Q: A tryptophan on a helix marks this site on the target, a flavoprotein. How does the starting 64-residue minibinder meet it?

Target: MPQNEREPTADSAKAVPEFGGRRLLLVNSGAVAVMHLPFWLNWISTNYPDLQIQAVVTPSAQRFVSQDALTLLTGRRAHLDRWPAQTDTGALHAQWVEWADCALVYPATLNYLGRLASGLGDSPSLLALQCAATIPIVVAPSLPPGATDNPIVQENLRRLATRPNLVVAPTQPARSATTGRRDAAGAVPVWSAIVLLERCRRALAGTGDEQVTPHRTTQPIRSA

Starting binder: MNKQFYTATFEKNGKKYKVERWIRLKVGVIYDEDGEVVEVVAADAIEKDGKITITLDGSKFEVE

This is the structural model for those sequences.
Amino acid sequence: MPQNEREPTADSAKAVPEFGGRRLLLVNSGAVAVMHLPFWLNWISTNYPDLQIQAVVTPSAQRFVSQDALTLLTGRRAHLDRWPAQTDTGALHAQWVEWADCALVYPATLNYLGRLASGLGDSPSLLALQCAATIPIVVAPSLPPGATDNPIVQENLRRLATRPNLVVAPTQPARSATTGRRDAAGAVPVWSAIVLLERCRRALAGTGDEQVTPHRTTQPIRSA
Amino acid sequence: MNKQFYTATFEKNGKKYKVERWIRLKVGVIYDEDGEVVEVVAADAIEKDGKITITLDGSKFEVE
Repeated sequence: MPQNEREPTADSAKAVPEFGGRRLLLVNSGAVAVMHLPFWLNWISTNYPDLQIQAVVTPSAQRFVSQDALTLLTGRRAHLDRWPAQTDTGALHAQWVEWADCALVYPATLNYLGRLASGLGDSPSLLALQCAATIPIVVAPSLPPGATDNPIVQENLRRLATRPNLVVAPTQPARSATTGRRDAAGAVPVWSAIVLLERCRRALAGTGDEQVTPHRTTQPIRSA
Repeated sequence: MNKQFYTATFEKNGKKYKVERWIRLKVGVIYDEDGEVVEVVAADAIEKDGKITITLDGSKFEVE
């Protein structure tokens, strides 16, 4: 049987992925990995200076990163993922859906993923992502030990992946804050999420002819 | 289609890796022996003679 072998290539410098998104809705839910977000935002601003970022931070994520830090690092006022006490400023979720051309949930907690998979819209970011049917969405799961073996969790991830515009990123071993061992399923690095987001964006722009579902008739807008 | 990716293992410079080639995105996610994602690159999958082969940078890997 043939042995699979990948030929060595000339050593490449770490390449910055190409990314054509211009207006990113960035949702940060409350996993410990959110503590790395300032590093990643600095990396993004360095490598994608034209990318505008609207950060939305869940109440639980505020334990690990402040709205002020996110505002400074993005140059754009970060929002708490909670409905305001008054709704006289219009529908916040609709403003974000109209503005964004891509979305990333980083990290995506077990709780956030379950609510999104169930069709819930009980926070502004969740409702925005339920309504965003045409932009690429990547969710990057960050799961505690044991969650990946839970069939209900796996079914939620599969349900999310049925959305044509949504990609559930893979996980990688991560150190659990509770056990100290590498038994959690952590979020991939942001650069990986960016590659997946760009691949999703290009697939949406160019793959309308591959629709096989009869009730979805057209992707007439192609970037060819 | 419900299958998300094809899987193969390969060696590079004497180290073992796993690639998951995602069917929808046509991208290979590559993991090292510790399970960490070390690369996410464009990848093709070609069916020939009942076998599926993943192609990366000119290298070919038979799907397991």

A: All structures and outcomes here are computed, not measured, with each swap's effect inferred from a predicted interface. Binder Val40 rests against that tryptophan, Trp191, while binder Trp22 and Leu25 cover a nonpolar patch around target Val167. Acidic binder residues pair with target Arg6 and Arg182.

Q: What does Lys12Gln/Arg24Ile/Ile30Trp do?

A: It ranks lower than the start and cannot be placed reliably. Binder Lys12 and Ile30 originally lie near target Arg6, while Arg24, in a binder loop, hydrogen-bonds to the backbone of target Ala161, Arg163, Pro164 and Leu166. An isoleucine side chain cannot do that, though any of the swaps could be responsible.

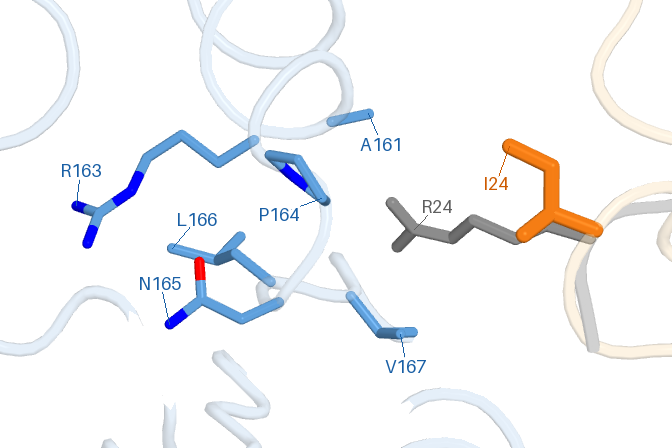
Arg24Ile is overlaid on the earlier pose, old side chain gray and new orange, with target Ala161 and Arg163 through Val167 in blue. Throughout, dashed lines are the polar contacts of just the one model drawn; some don't hold up in repeat predictions, and the text doesn't count them.

Q: And Arg24Ala alone?

A: This mutant also ranks lower, with no dependable placement. Alanine removes the guanidinium group, suggesting that its hydrogen bonds to the target backbone help position the binder.

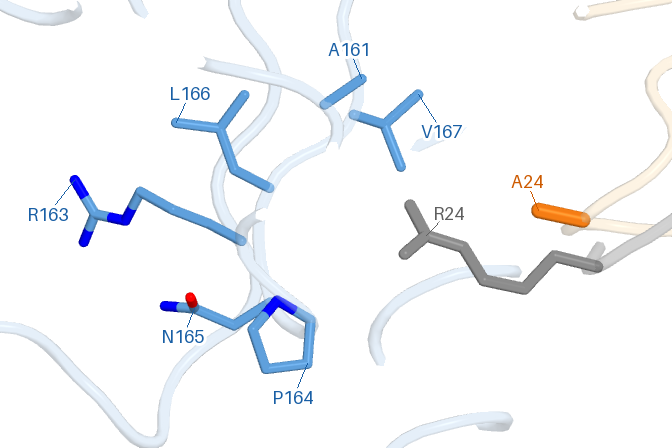
Arg24Ala appears beside target Ala161, Arg163, Pro164 and Leu166.

Q: How does Glu36Asn fare?

A: It is computed to be unfavorable. Glu36, in a binder loop, forms a salt bridge with target Arg182. Asparagine is shorter and neutral, which may be why the mutant's position becomes uncertain.

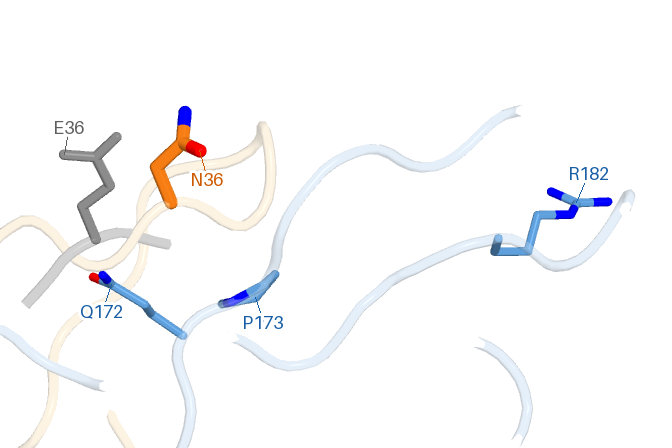
Glu36Asn is shown with target Gln172, Pro173 and Arg182.

Q: What about Phe10Tyr?

A: It ranks higher and becomes the working design. The ring, on the binder's first strand, still lies against target Asn4 and Arg6, and tyrosine adds a hydrogen bond to Arg6. Binder Leu56 now touches that arginine too. The hydroxyl plausibly helps by adding a polar contact while preserving the packing.

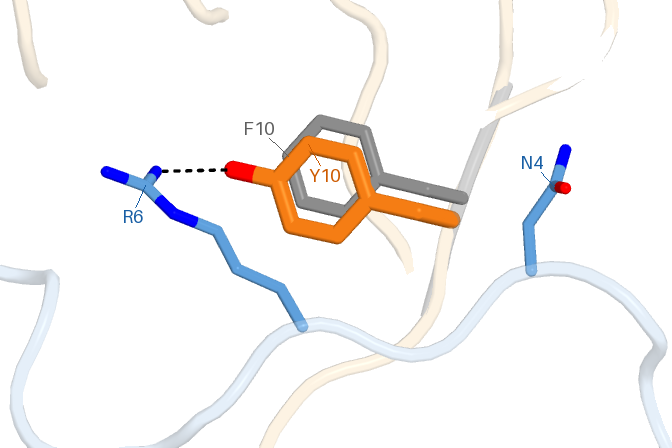
Phe10Tyr is shown with target Asn4 and Arg6.

Q: Does Gly58Asn change anything?

A: The rank is about the same, so glycine stays. Neither residue keeps a contact with the target from this binder loop.

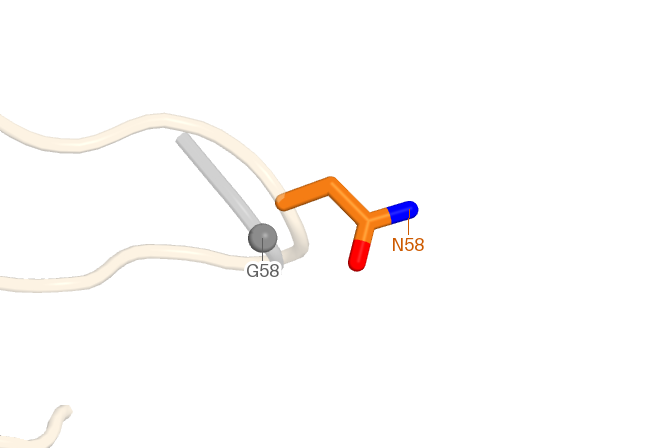
Gly58Asn is shown with no target residue close enough to draw.

Q: What happens with Glu11Tyr/Val29Tyr/Glu39His?

A: The mutant ranks far lower, and its placement is unreliable. In the working design, binder Glu11 pairs backbone to backbone with target Asn4 and Arg6, Val29 grazes target Pro170, and Glu39 forms a salt bridge with target Arg6. Lost charge or added bulk on these strands could be the cause, but the effects cannot be separated.

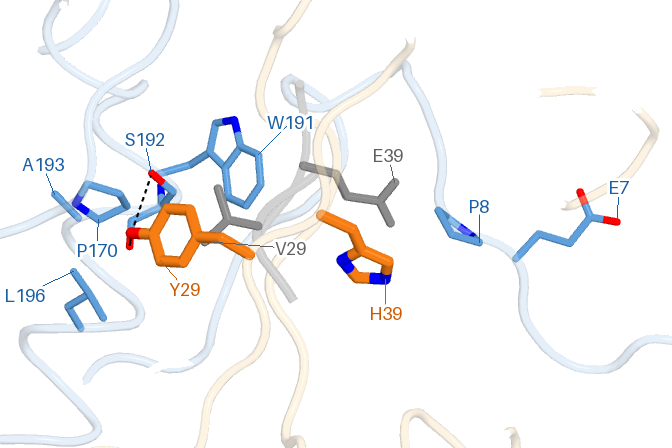
Val29Tyr and Glu39His appear among target residues including Glu7, Pro170 and Trp191.

Q: And Lys12His/Trp22Tyr/Glu62Phe?

A: This combination is computed to be unfavorable. Binder His12 lies against target Arg6 through Pro8. Tyr22 trades contact with target Pro170 for Leu196 and hydrogen-bonds to the target's Val168 backbone, while Phe62 meets target Pro2 in place of a backbone bond to Asn4. The binder shifts, and its Thr9, Leu25 and Ser59 lose hydrogen bonds, perhaps outweighing the gains.

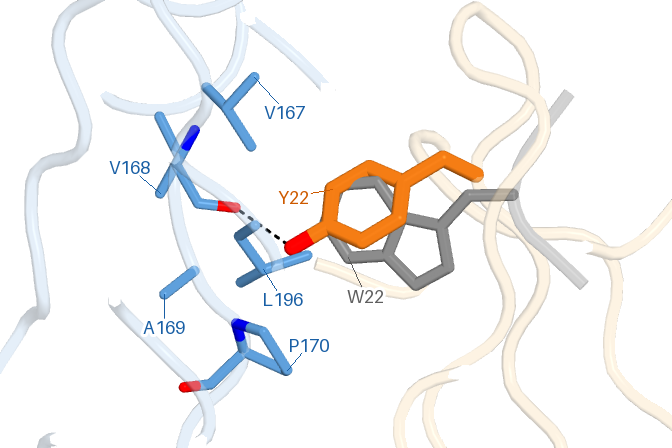
Trp22Tyr is shown with target Val167 through Pro170 and Leu196.

Q: What does Trp22Tyr/Tyr31Phe give?

A: It ranks far higher, and both swaps enter the working design. Tyr22, on the binder's second strand, keeps tryptophan's contacts with target Val167 and Pro170 and adds the bond to the Val168 backbone. On the third strand, Phe31 settles against Pro170, which tyrosine only brushes, and binder Val37 gains contact with target Trp191. Aromatic rings suit proline's nonpolar face, but neither swap can take the credit alone.

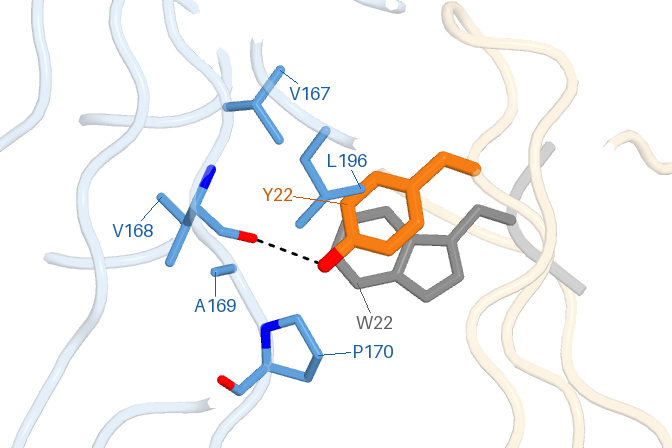
Trp22Tyr appears beside target Val167, Val168, Pro170 and Leu196.

Q: How about Ile52Val?

A: It is computed to be neutral and is not kept. This position on the binder's sixth strand has no lasting target contact with either side chain.

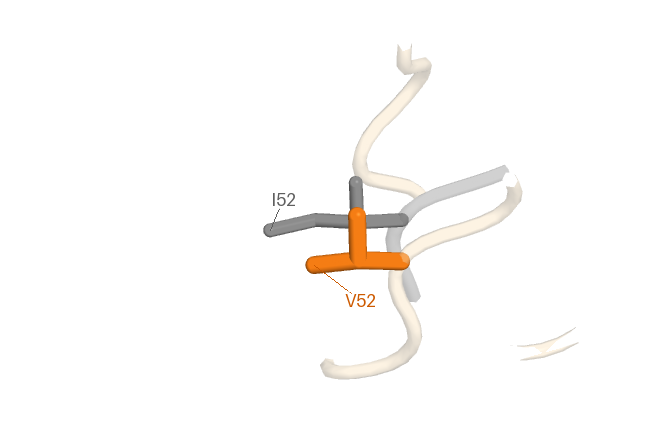
Ile52Val is shown with no target residue within drawing range.

Q: What does Gly58Asn do in this working design?

A: Again the rank hardly moves, and glycine stays. Residue 58 still makes no stable contact, but the binder shifts: its Tyr10 leaves target Asn4 and Arg6, its Gln4 reaches target Val168, and its Tyr22 and Leu25 reach target Leu196. Tyr10's contacts therefore look replaceable.

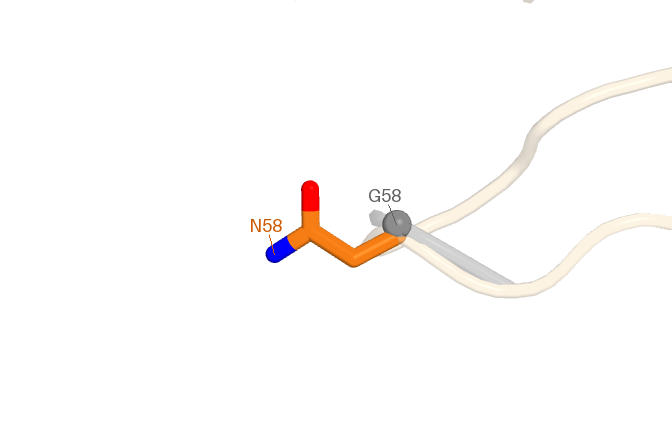
Gly58Asn is shown with the old binder overlaid on the new pose and no target residue nearby.

Q: And Asp57Ile?

A: It is computed to be strongly unfavorable. The binder loop loses its salt bridge to target Arg6, and isoleucine finds no steady partner. As the binder moves, its Tyr10 and Glu11 lose hydrogen bonds to the target's N-terminal segment. The aspartate's charge may help hold that segment.

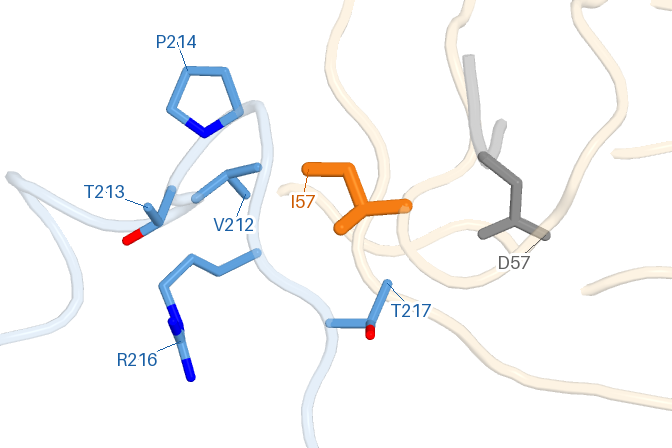
Asp57Ile appears near target Val212, Pro214 and Arg216, with the old binder overlaid on the new pose.

Q: What comes of Tyr22Glu/Asp34Glu/Lys60Glu?

A: It ranks about level, leaving the working design unchanged. Binder Glu22 still touches target Val167 but loses Pro170 and the Val168 bond. Glu34 gains a backbone hydrogen bond to target Arg182, and residue 60 loses a faint contact with target Asn4. The binder shifts, bringing its Gln4 and Phe5 onto the target, which may compensate for the missing ring.

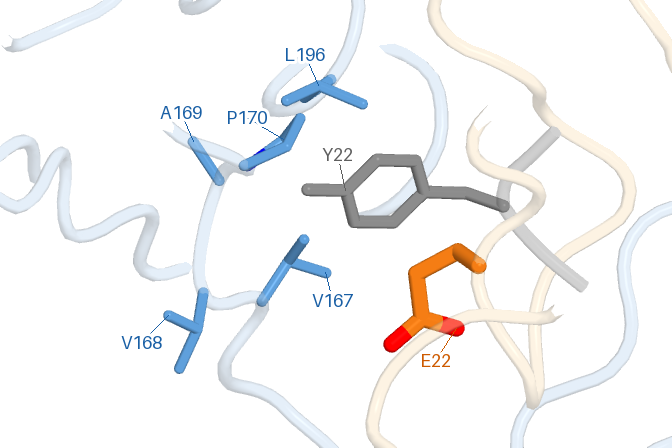
Tyr22Glu is shown with target Val167 through Pro170 and Leu196.

Q: What about Val40Ile/Asp57Ile?

A: The pair ranks lower. Ile40, on the binder's fourth strand, keeps valine's contacts with target Trp191, Ser192 and Val195. Ile57 touches target Val212 instead of bridging to Arg6, and binder Tyr10 loses its contacts in the shifted pose. The drop is smaller than with Asp57Ile alone, hinting that Ile40 helps.

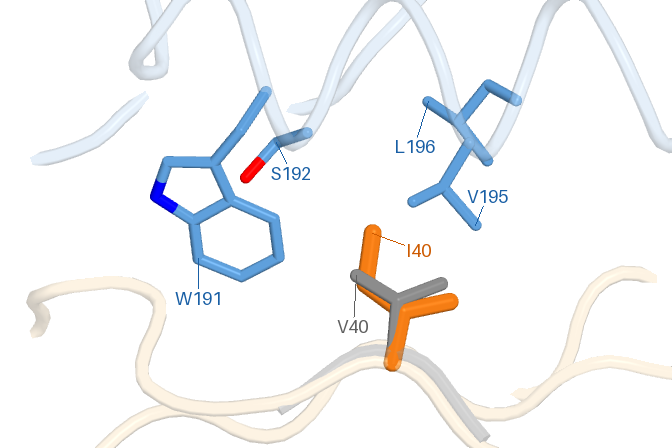
Val40Ile appears by target Trp191, Ser192 and Val195, with the old binder overlaid on the new pose.

Q: And Arg24Met/Glu39Trp/Val40Glu?

A: This mutant ranks far lower, with no trustworthy placement. It removes the binder side chains that bond to the backbone of target Pro164 and Leu166 and pair with target Arg6. It also puts a charge where valine meets target Trp191 and Val195. Each change could plausibly hurt.

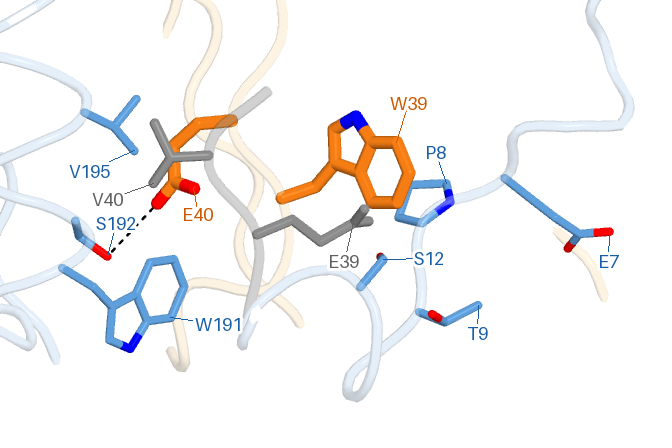
Val40Glu and Glu39Trp appear among target residues including Glu7, Trp191 and Val195.

Q: How does Val29Ser do?

A: It is computed to be strongly unfavorable, and the binder's position becomes uncertain. Val29, on the binder's third strand, rests against target Pro170 in the working design. Small, polar serine probably fails to preserve that nonpolar packing, and it may also weaken the strand.

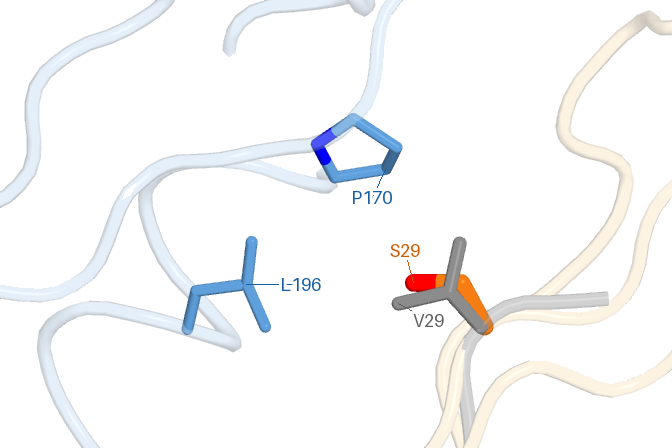
Val29Ser is overlaid on the earlier pose beside target Pro170 and Leu196.

Q: What does Val40Ile/Ala42Asp/Gly58Asn do?

A: It ranks higher and becomes the working design. Binder Ile40 offers a larger nonpolar group to target Trp191, Ser192 and Val195. On the same strand, Asp42 forms a salt bridge with target Arg199 where alanine has no steady contact, while Asn58 still has no partner. The pose shifts, with binder Gln4 and Leu25 gaining contacts and Tyr10 losing its own. Ile40 and Asp42 are plausible contributors, but neither is isolated.

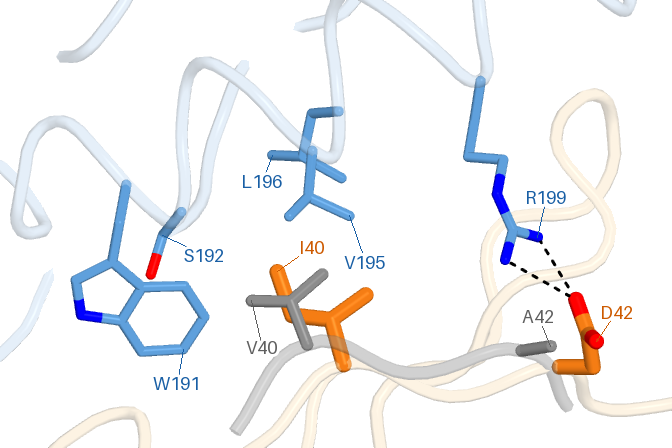
Val40Ile and Ala42Asp are shown with target Trp191, Val195 and Arg199.

Q: And Phe31Trp?

A: It ranks far lower. The larger binder ring reaches beyond target Pro170 to Thr171 and Gln172, and the binder moves. Its Thr9 and Tyr10 regain contacts, but its Gln4 loses a hydrogen bond to target Val168, Tyr22 leaves target Pro170, and Leu25 leaves target Leu196. The extra bulk seems to displace its neighbors from the patch.

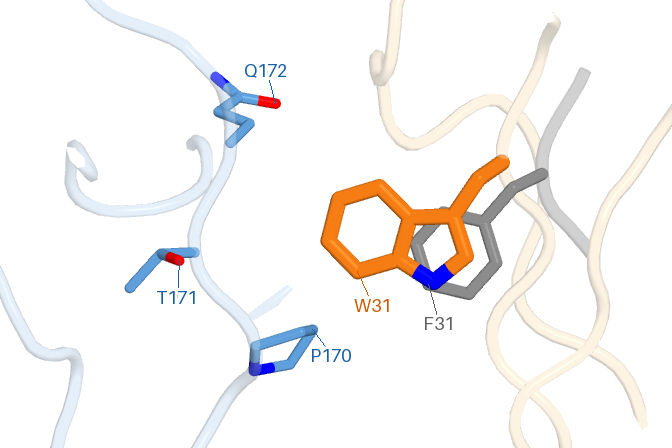
Phe31Trp is shown with target Pro170, Thr171 and Gln172.

Q: What about Tyr6Lys/Glu20Val/Glu39Ile?

A: These swaps are computed to be strongly unfavorable. All sit on binder strands: residue 6 has no steady contact either way, Val20 lies more firmly against target Pro170, and residue 39 still only grazes target Trp191. The pose shifts with both gains and losses, and the contacts do not explain so large a drop.

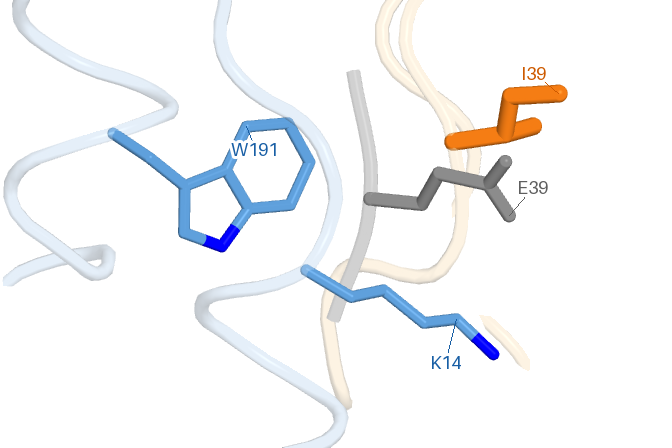
Glu39Ile is shown with target Lys14 and Trp191.

Q: Which design is best overall?

A: The one carrying Phe10Tyr/Trp22Tyr/Tyr31Phe/Val40Ile/Ala42Asp/Gly58Asn. It ranks far higher than the start, and its predicted interface is confident.

Final binder: MNKQFYTATYEKNGKKYKVERYIRLKVGVIFDEDGEVVEIVDADAIEKDGKITITLDNSKFEVE

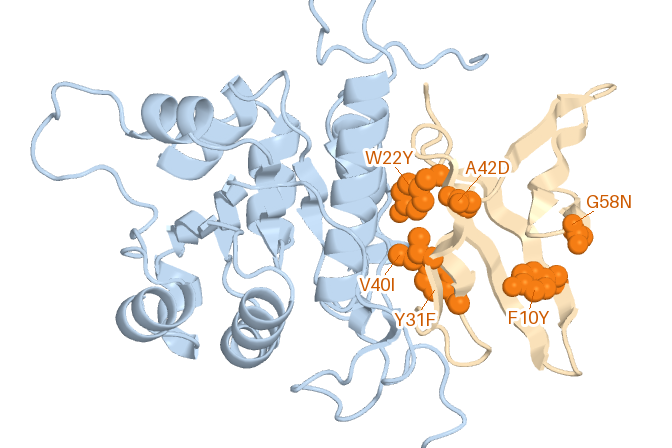
The whole complex shows the target in pale blue and the binder in pale orange, with side chains changed from the start as orange spheres.

Q: So what does this target want from a binder?

A: The predictions favor closely fitted nonpolar side chains with polar anchors around them. Binder Tyr22, Leu25, Val29 and Phe31 cover the patch around target Val167 and Pro170, with Tyr22 and Gln4 also bonding to the target's Val168 backbone, although Tyr22 is replaceable in one combination. Branched Val37 and Ile40 suit target Trp191. The favored anchors are binder Arg24 near target Pro164, and acids at binder positions 36 and 42 facing target Arg182 and Arg199.

The predictions disfavor serine at binder position 29, tryptophan at 31, alanine at 24 and asparagine at 36. They also favor aspartate over isoleucine at 57, though its salt bridge to target Arg6 is absent from the final interface.